Student: The target is 50S ribosomal protein L33, with this sequence: MAFADKNPKGVTYYLHTMVVRLKGSGKKQTIYYFARKVGRNALDRVPSGYKVIHSRRTGLPLLKKG

The starting antibody Fv, numbered sequentially along its heavy (H:) and light (L:) chains, is: VH: QVQLVQSGAEVKKPGSSVKVSCKASGGTFDFDFLHWVRQAPGQGLEWMGIILIFNGITYYNQRFKGRVTITADESTSTAYMELSSLRSEDTAVYYCARSATDTEPLQGLHVWGQGTLVTVSS VL: DIVMTQTPLSLSVTPGQPASISCRSSQSFLDSNGYNQLHWYLQKPGQSPQLLIYEVSNRASGVPDRFSGSGSGTDFTLKISRVEAEDVGVYYCMQSDFLSWTFGQGTKLEIK

The two are predicted to dock like this:
């Protein structure tokens, strides 16, 4: 079950993740993103050490360490 | 339906910079990924880079070697692409684009801006 | 870097006849989540590109069923079962790789 965040404007977003490999360095980077529907990369919980915050203007959720 | 509306055509001298804007019309940025693609006259499409709107992280095509900067202003629902140290071969139409869905960031680019012609001449 | 090679670079088709465009990548690739991120675009004269096919074989919204995509590994094909006048333009394949995106050189389709 995907982690869902209902933002301050009443819009529900679902947490997703993917691992990307930076082409120049080959270094792996984990990214987190929110989408309006549940996709292939949905996560069921906020990863340890992160919290959900929202853009003040759009309400778009994002993860921040802390 | 959300559209991407770009700034108007520009004429620039070699060595200068250009900053093209891309505004989400009919809504706000409600997706995390925006791309820039260019097309020189009579040539094919060339990917320039991507911005992850949610945290401002960017990835660039190495062929531009630090000359391209992509930014976004969430408060105005506008993204920008700045290309510095312009050369005549940078004459092209510049497009912003995104996928139709925000769940699958690597899927194709379904929504495209109308394009912005940048002409670099002395 | 990945190179995407299209053949033919140009084709002229009688209306109602089929057309086939090949795209070959220099490397076999599945993304980190196991999907083949190979897409096809049409750029009609004077217009922005439009997505036709995503992830090898899925038609984008509003794309007629006469368009189909197939392939795997390094070899991919776009087919048009019956070419219509509105299909004129330049067709591009594209592969995305860890947020790095590479287009083929394009195939110009004309009506004869």
């Amino acid at each position: 079950m995907a982690f869902a965040d209902k933002n301050p404007k009443g819009v529900t977003y679902y947490l997703h993740t993917m691992v990307v490999r930076l082409k120049g360095s080959g270094k792996k980077q984990t990214i987190y993103y929110f989408a309006r529907k549940v996709g292939r990369n949905a996560l069921d919980r906020v990863p340890s050490g992160y919290k959900v915050i929202h853009s003040r203007r759009t309400g778009l959720p994002l993860l921040k360490k802390g | 339906q959300v559209q991407l509306v770009q700034s108007g055509a520009e004429v620039k001298k070699p060595g200068s910079s250009v900053k093209v804007s891309c505004k989400a019309s009919g809504g706000t940025f409600d997706f995390d990924f925006l791309h820039w693609v260019r097309q020189a006259p009579g040539q094919g499409l060339e990917w320039m880079g991507i911005i992850l709107i949610f945290n401002g992280i960017t990835y660039y095509n190495q062929r531009f070697k630090g000359r391209v900067t992509i930014t976004a202003d969430e408060s105005t629902s506008t993204a920008y692409m700045e290309l510095s140290s312009l050369r005549s071969e940078d004459t092209a139409v510049y497009y912003c684009a995104r996928s139709a869905t925000d769940t699958e960031p690597l899927q194709g680019l379904h929504v495209w801006g109308q394009g912005t012609l940048v002409t670099v001449s002395s | 870097d990945i190179v995407m090679t299209q053949t033919p670079l140009s084709l002229s088709v009688t209306p109602g006849q089929p057309a086939s465009i090949s795209c070959r990548s220099s490397q076999s690739f599945l993304d980190s989540n196991g999907y083949n991120q190979l897409h096809w675009y049409l750029q009609k004269p004077g217009q922005s590109p439009q997505l036709l096919i995503y992830e090898v074989s899925n038609r984008a919204s509003g794309v007629p069923d006469r368009f189909s995509g197939s392939g795997s590994g390094t070899d991919f094909t776009l087919k048009i079962s019956r070419v219509e006048a509105e299909d004129v333009g330049v067709y591009y394949c594209m592969q995305s790789d860890f947020l790095s995106w590479t287009f083929g050189q394009g195939t110009k389709l004309e009506i004869k």

Tutor: Every structure and binding outcome here is predicted, and none is measured.

Student: Would H:Glu104→Met likely compromise the binder's hold on the target?

Tutor: Yes, it likely would. In CDR-H3, H:Glu104 lies against target Arg40, forms a salt bridge with it and hydrogen-bonds to its backbone. Methionine is poorly suited to those polar roles, which may explain the loss, though this candidate cannot be placed on the target reliably. The starting sequence remains the working design.

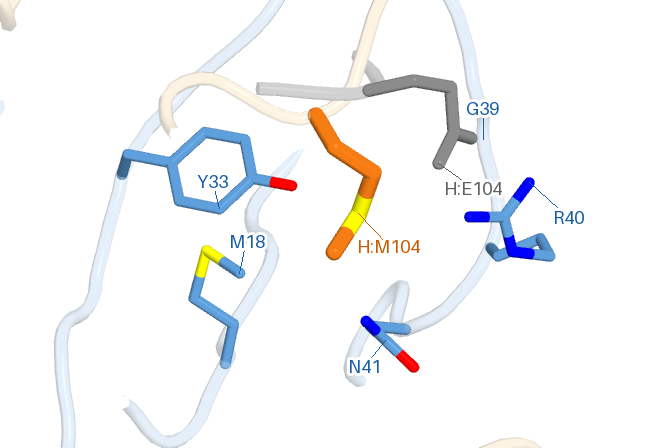
H:Glu104→Met near target Arg40, with the old side chain gray, the new one orange and target residues blue. In every panel, a dashed line is a polar contact in that particular model; the discussion ignores those that don't recur across predictions.

Student: Is predicted binding diminished with H:Glu104→Arg?

Tutor: Yes, it is predicted to weaken. The modelled complex is again too uncertain to interpret, but a positive charge plausibly suits target Arg40 less than a negative one. Glutamate stays.

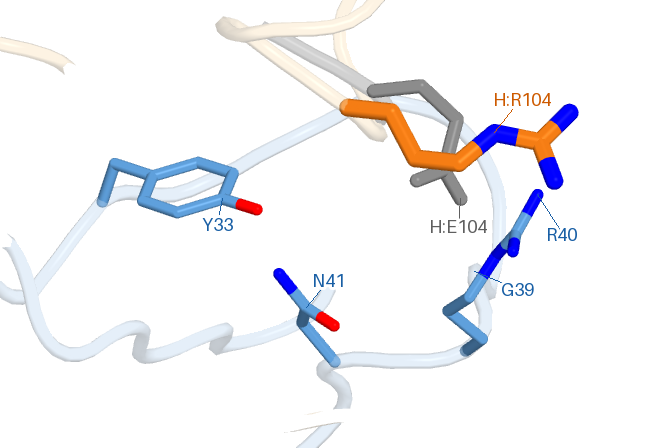
H:Glu104→Arg with target Tyr33, Gly39, Arg40 and Asn41.

Student: Up, down or flat: how does H:Pro105→Val affect predicted binding?

Tutor: About flat. This CDR-H3 proline rests on target Met18 and Tyr33. Valine keeps only the Tyr33 contact, and H:Thr103 loses its backbone hydrogen bond to that tyrosine. Another small nonpolar residue seems tolerable, but the working design keeps proline.

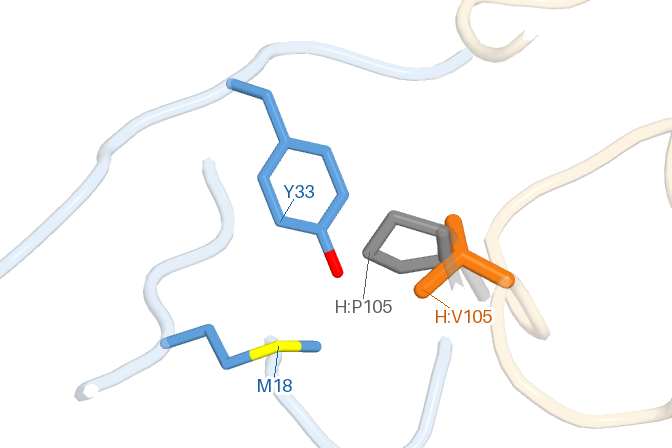
H:Pro105→Val beside target Met18 and Tyr33.

Student: Would L:Leu99→Met likely loosen the hold?

Tutor: Unlikely; it probably stays much the same. In CDR-L3, leucine touches target Val20, whereas methionine touches target Leu22. That looks like an even exchange of hydrophobic contacts, and the edit is not adopted.

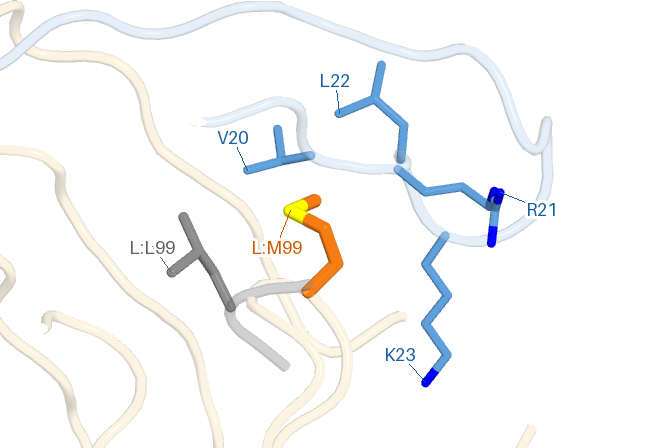
L:Leu99→Met with target Val20 through Lys23.

Student: Does H:Asp32→Lys diminish predicted binding?

Tutor: No, it is predicted to enhance it greatly. The CDR-H1 aspartate only grazes target Phe34 and Leu60, while lysine settles against Leu60. Its long hydrocarbon stem may suit this nonpolar spot better than a short carboxylate does. Elsewhere, H:Asp102 loses its hydrogen bond to the target Arg36 backbone, H:Thr103 leaves target Gly39, and H:Glu104 loses its salt bridge to target Arg40, so the contacts hardly explain the size of the gain. This candidate becomes the working design.

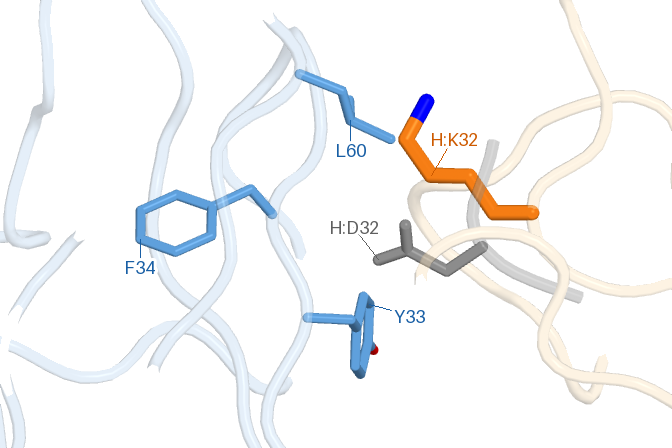
H:Asp32→Lys near target Tyr33, Phe34 and Leu60.

Student: With H:Lys32 in place, does H:Glu104→Gln send binding up, down or leave it flat?

Tutor: Down, by prediction. Glutamine still lies against target Arg40 and hydrogen-bonds to it, though the bond is no longer to the backbone. Since the two side chains are similar in size, that backbone bond or the negative charge may matter even without a direct salt bridge. The edit is dropped.

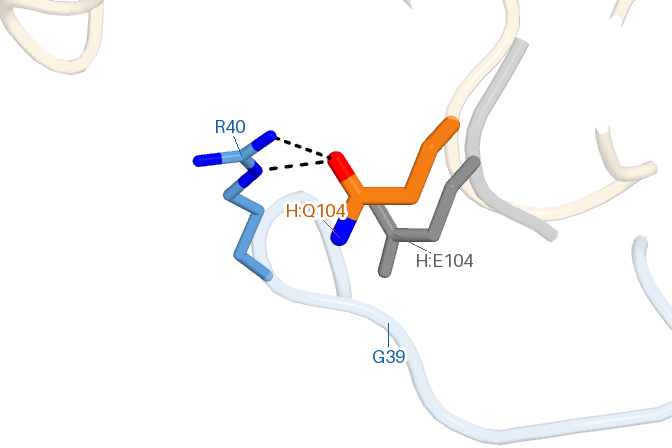
H:Glu104→Gln beside target Gly39 and Arg40.

Student: Would H:Glu104→Asn likely compromise the hold?

Tutor: Yes, probably. Asparagine is neutral and shorter, and it scarcely reaches target Arg40. Losing both the close contact and the backbone hydrogen bond is a plausible cause, and glutamate remains.

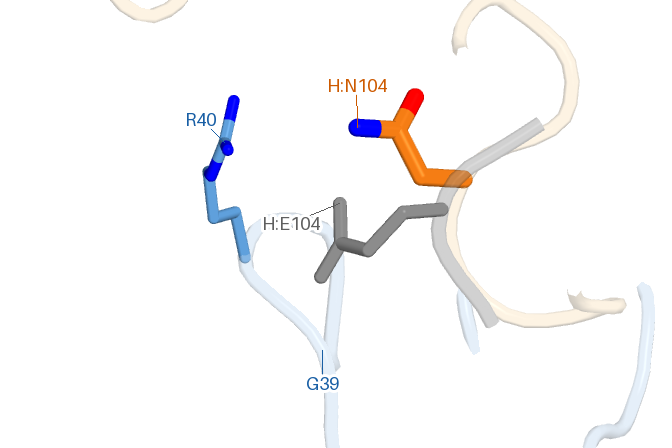
H:Glu104→Asn with target Gly39 and Arg40.

Student: Is binding diminished with H:Pro105→Phe?

Tutor: Yes, predicted binding falls sharply. Phenylalanine keeps proline's contacts with target Met18 and Tyr33 and adds target Ile31. However, H:Phe33 loses target Tyr33, H:Leu52 loses target Ile31, and the working design's salt bridge from L:Asp1 to target Lys23 breaks. The bulky ring may displace its neighbours, at a cost that gains such as a salt bridge from H:Asp30 to target Arg36 do not repay. Proline stays.

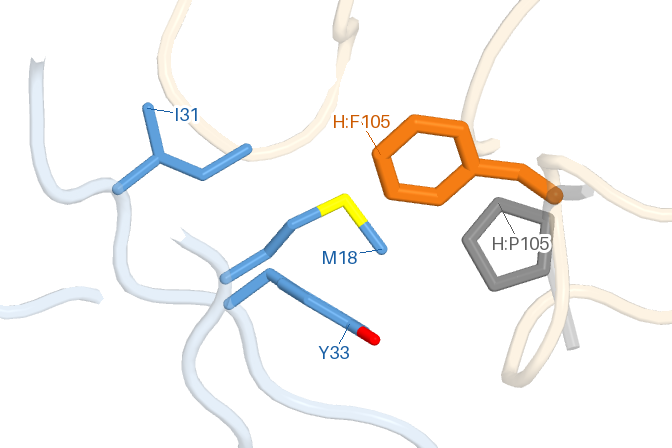
H:Pro105→Phe among target Met18, Ile31 and Tyr33.

Student: Up, down or flat for H:Phe54→Tyr?

Tutor: Down, in the prediction. This CDR-H2 phenylalanine sits against target Tyr33, whereas tyrosine meets target Leu60 and Leu62 instead. L:Phe98 also loses touch with target Met18. The added hydroxyl may favor a less useful ring position, and the working design keeps phenylalanine.

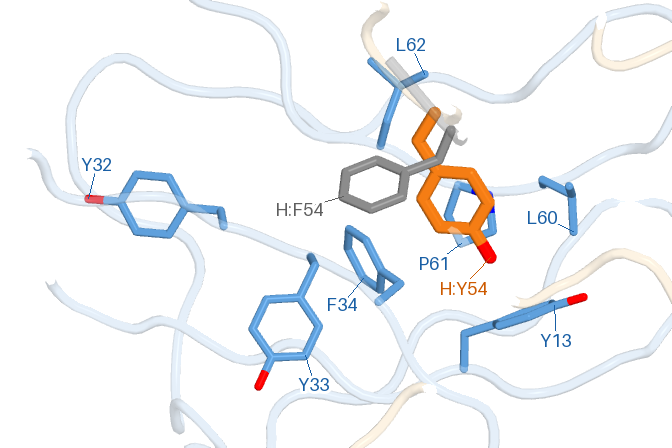
H:Phe54→Tyr with target residues including Tyr33, Leu60 and Leu62.

Student: Would L:Asn33→Arg likely weaken the hold?

Tutor: Yes, and probably by a lot. The CDR-L1 asparagine hydrogen-bonds to target Asn41. Arginine touches target Arg40 and Asn41, but gives up that bond and brings its positive charge close to Arg40. Repulsion and the lost bond probably outweigh the return of the H:Glu104 salt bridge. Asparagine is retained.

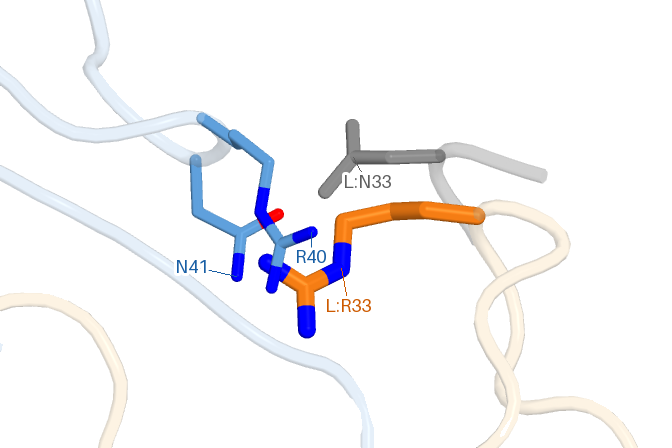
L:Asn33→Arg beside target Arg40 and Asn41.

Student: Is binding diminished in the L:Glu55→Arg candidate?

Tutor: Yes, the predicted loss is large. A CDR-L2 salt bridge to target Arg40 gives way to two positive charges close together, the likely cause. H:Glu104 regains its salt bridge to Arg40 but loses its backbone hydrogen bond, and H:Lys32 leaves target Leu60. The edit is discarded.

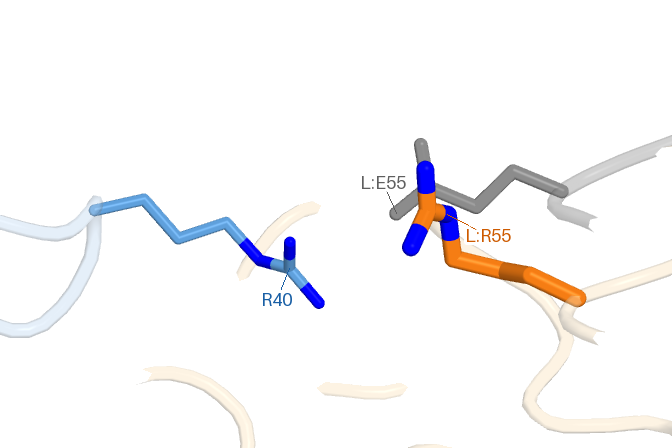
L:Glu55→Arg with target Arg40.

Student: How does L:Tyr35→Asp affect binding: up, down or flat?

Tutor: Far down, as computed. The CDR-L1 tyrosine lies against target Arg40. Aspartate forms a salt bridge there instead, and H:Glu104 gains one too. Meanwhile H:Lys32, H:Leu52 and L:Asp1 lose their respective contacts with target Leu60, Ile31 and Lys23. With two binder glutamates already nearby, Arg40 may benefit more from an aromatic surface than from another acid. Tyrosine stays.

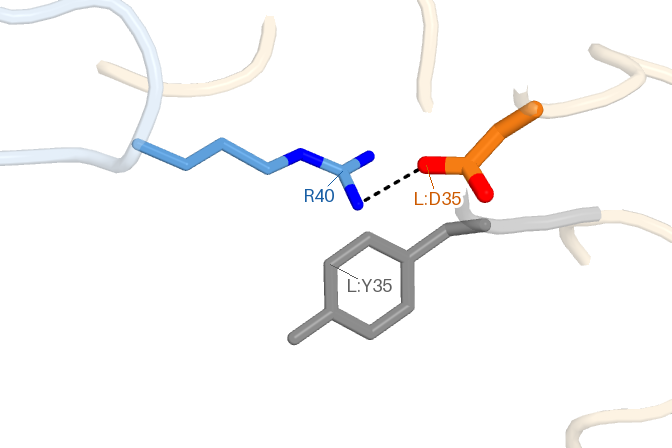
L:Tyr35→Asp beside target Arg40.

Student: Would H:Glu104→Trp likely compromise the hold?

Tutor: Yes, a severe weakening is expected. Tryptophan spreads over target Met18, Arg40 and Asn41, but lacks glutamate's charge and its hydrogen bond to the Arg40 backbone. H:Pro105 also loses target Tyr33 and H:Tyr59 loses target Leu22, suggesting that the bulk disturbs the wider fit. The working design is unchanged.

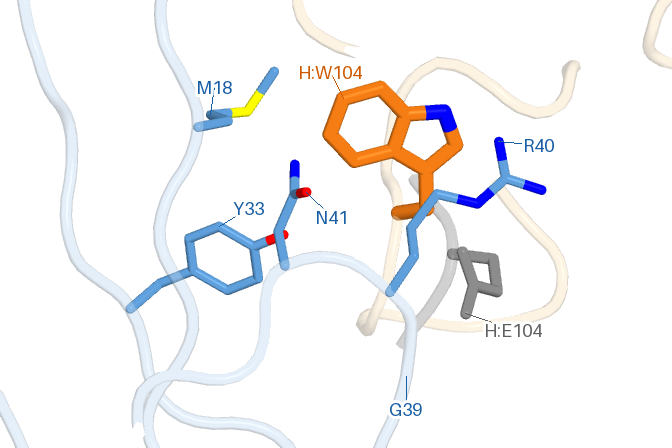
H:Glu104→Trp with target residues including Met18, Arg40 and Asn41.

Student: Does H:Leu52→Ile diminish binding?

Tutor: Yes, modelled binding declines. This CDR-H2 leucine rests on target Ile31, which isoleucine only brushes. H:Phe54 picks up target Leu60 and Leu62, while H:Lys32 loses Leu60 and L:Asp1 loses its salt bridge. Branching closer to the backbone seems to fit less well here, and leucine is kept.

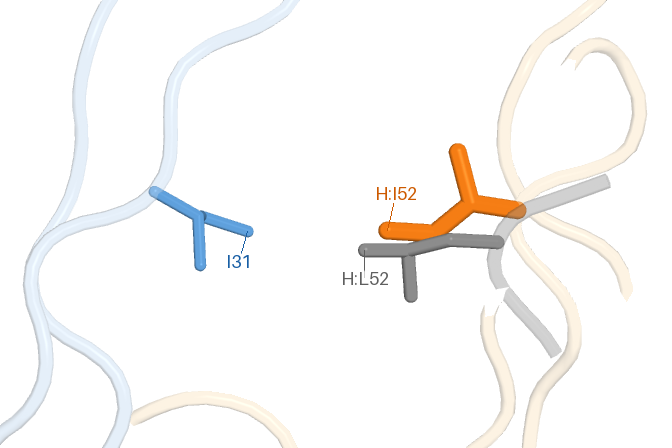
H:Leu52→Ile near target Ile31.

Student: Up, down or flat with L:Leu99→Ile?

Tutor: Up, by prediction. In the working design, this CDR-L3 leucine touches both target Val20 and Leu22, and so does isoleucine. Its shape may fit that hydrophobic strand surface better, but the contacts alone do not explain the gain. The edit joins the working design.

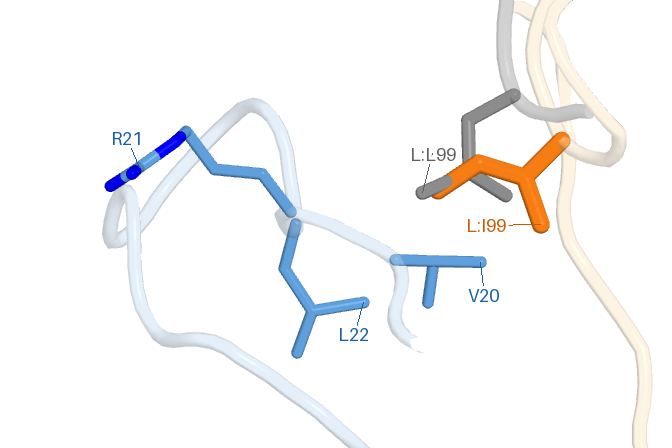
L:Leu99→Ile beside target Val20, Arg21 and Leu22.

Student: Which design is best overall?

Tutor: The one carrying H:Asp32→Lys/L:Leu99→Ile. It is predicted to bind far better than the start, with moderate confidence in its modelled interface.

Its sequence is: VH: QVQLVQSGAEVKKPGSSVKVSCKASGGTFDFKFLHWVRQAPGQGLEWMGIILIFNGITYYNQRFKGRVTITADESTSTAYMELSSLRSEDTAVYYCARSATDTEPLQGLHVWGQGTLVTVSS VL: DIVMTQTPLSLSVTPGQPASISCRSSQSFLDSNGYNQLHWYLQKPGQSPQLLIYEVSNRASGVPDRFSGSGSGTDFTLKISRVEAEDVGVYYCMQSDFISWTFGQGTKLEIK

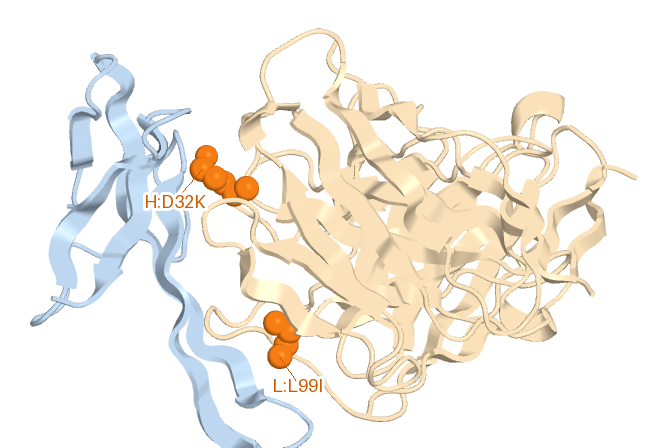
The whole final complex, with the target pale blue, the binder pale orange and the side chains from H:Asp32→Lys/L:Leu99→Ile as orange spheres.

Student: What does this target want from a binder?

Tutor: Around the target's Arg40 loop, the predictions favor a mix of charge, hydrogen bonding and aromatic contact: glutamates at H:104 and L:55, tyrosine at L:35, and asparagine at L:33 for target Asn41.

Along the target's strands, they favor closely fitted nonpolar surfaces. H:Lys32, the largest gain, meets target Leu60, and L:Ile99 covers target Val20 and Leu22. H:Phe54 and a small residue at H:105 meet target Tyr33. H:Phe33, H:Tyr59, H:Leu106 and L:Phe98 also line this face, though no candidate tests them. Shape preferences are local: isoleucine is favored at L:99, but leucine at H:52.

The predictions argue against arginine near target Arg40, replacing H:Glu104 with a neutral residue, large aromatics at H:104 or H:105, a hydroxyl on H:Phe54, and trading L:Tyr35 for an acid. An extra contact or salt bridge offers little when the surrounding fit suffers.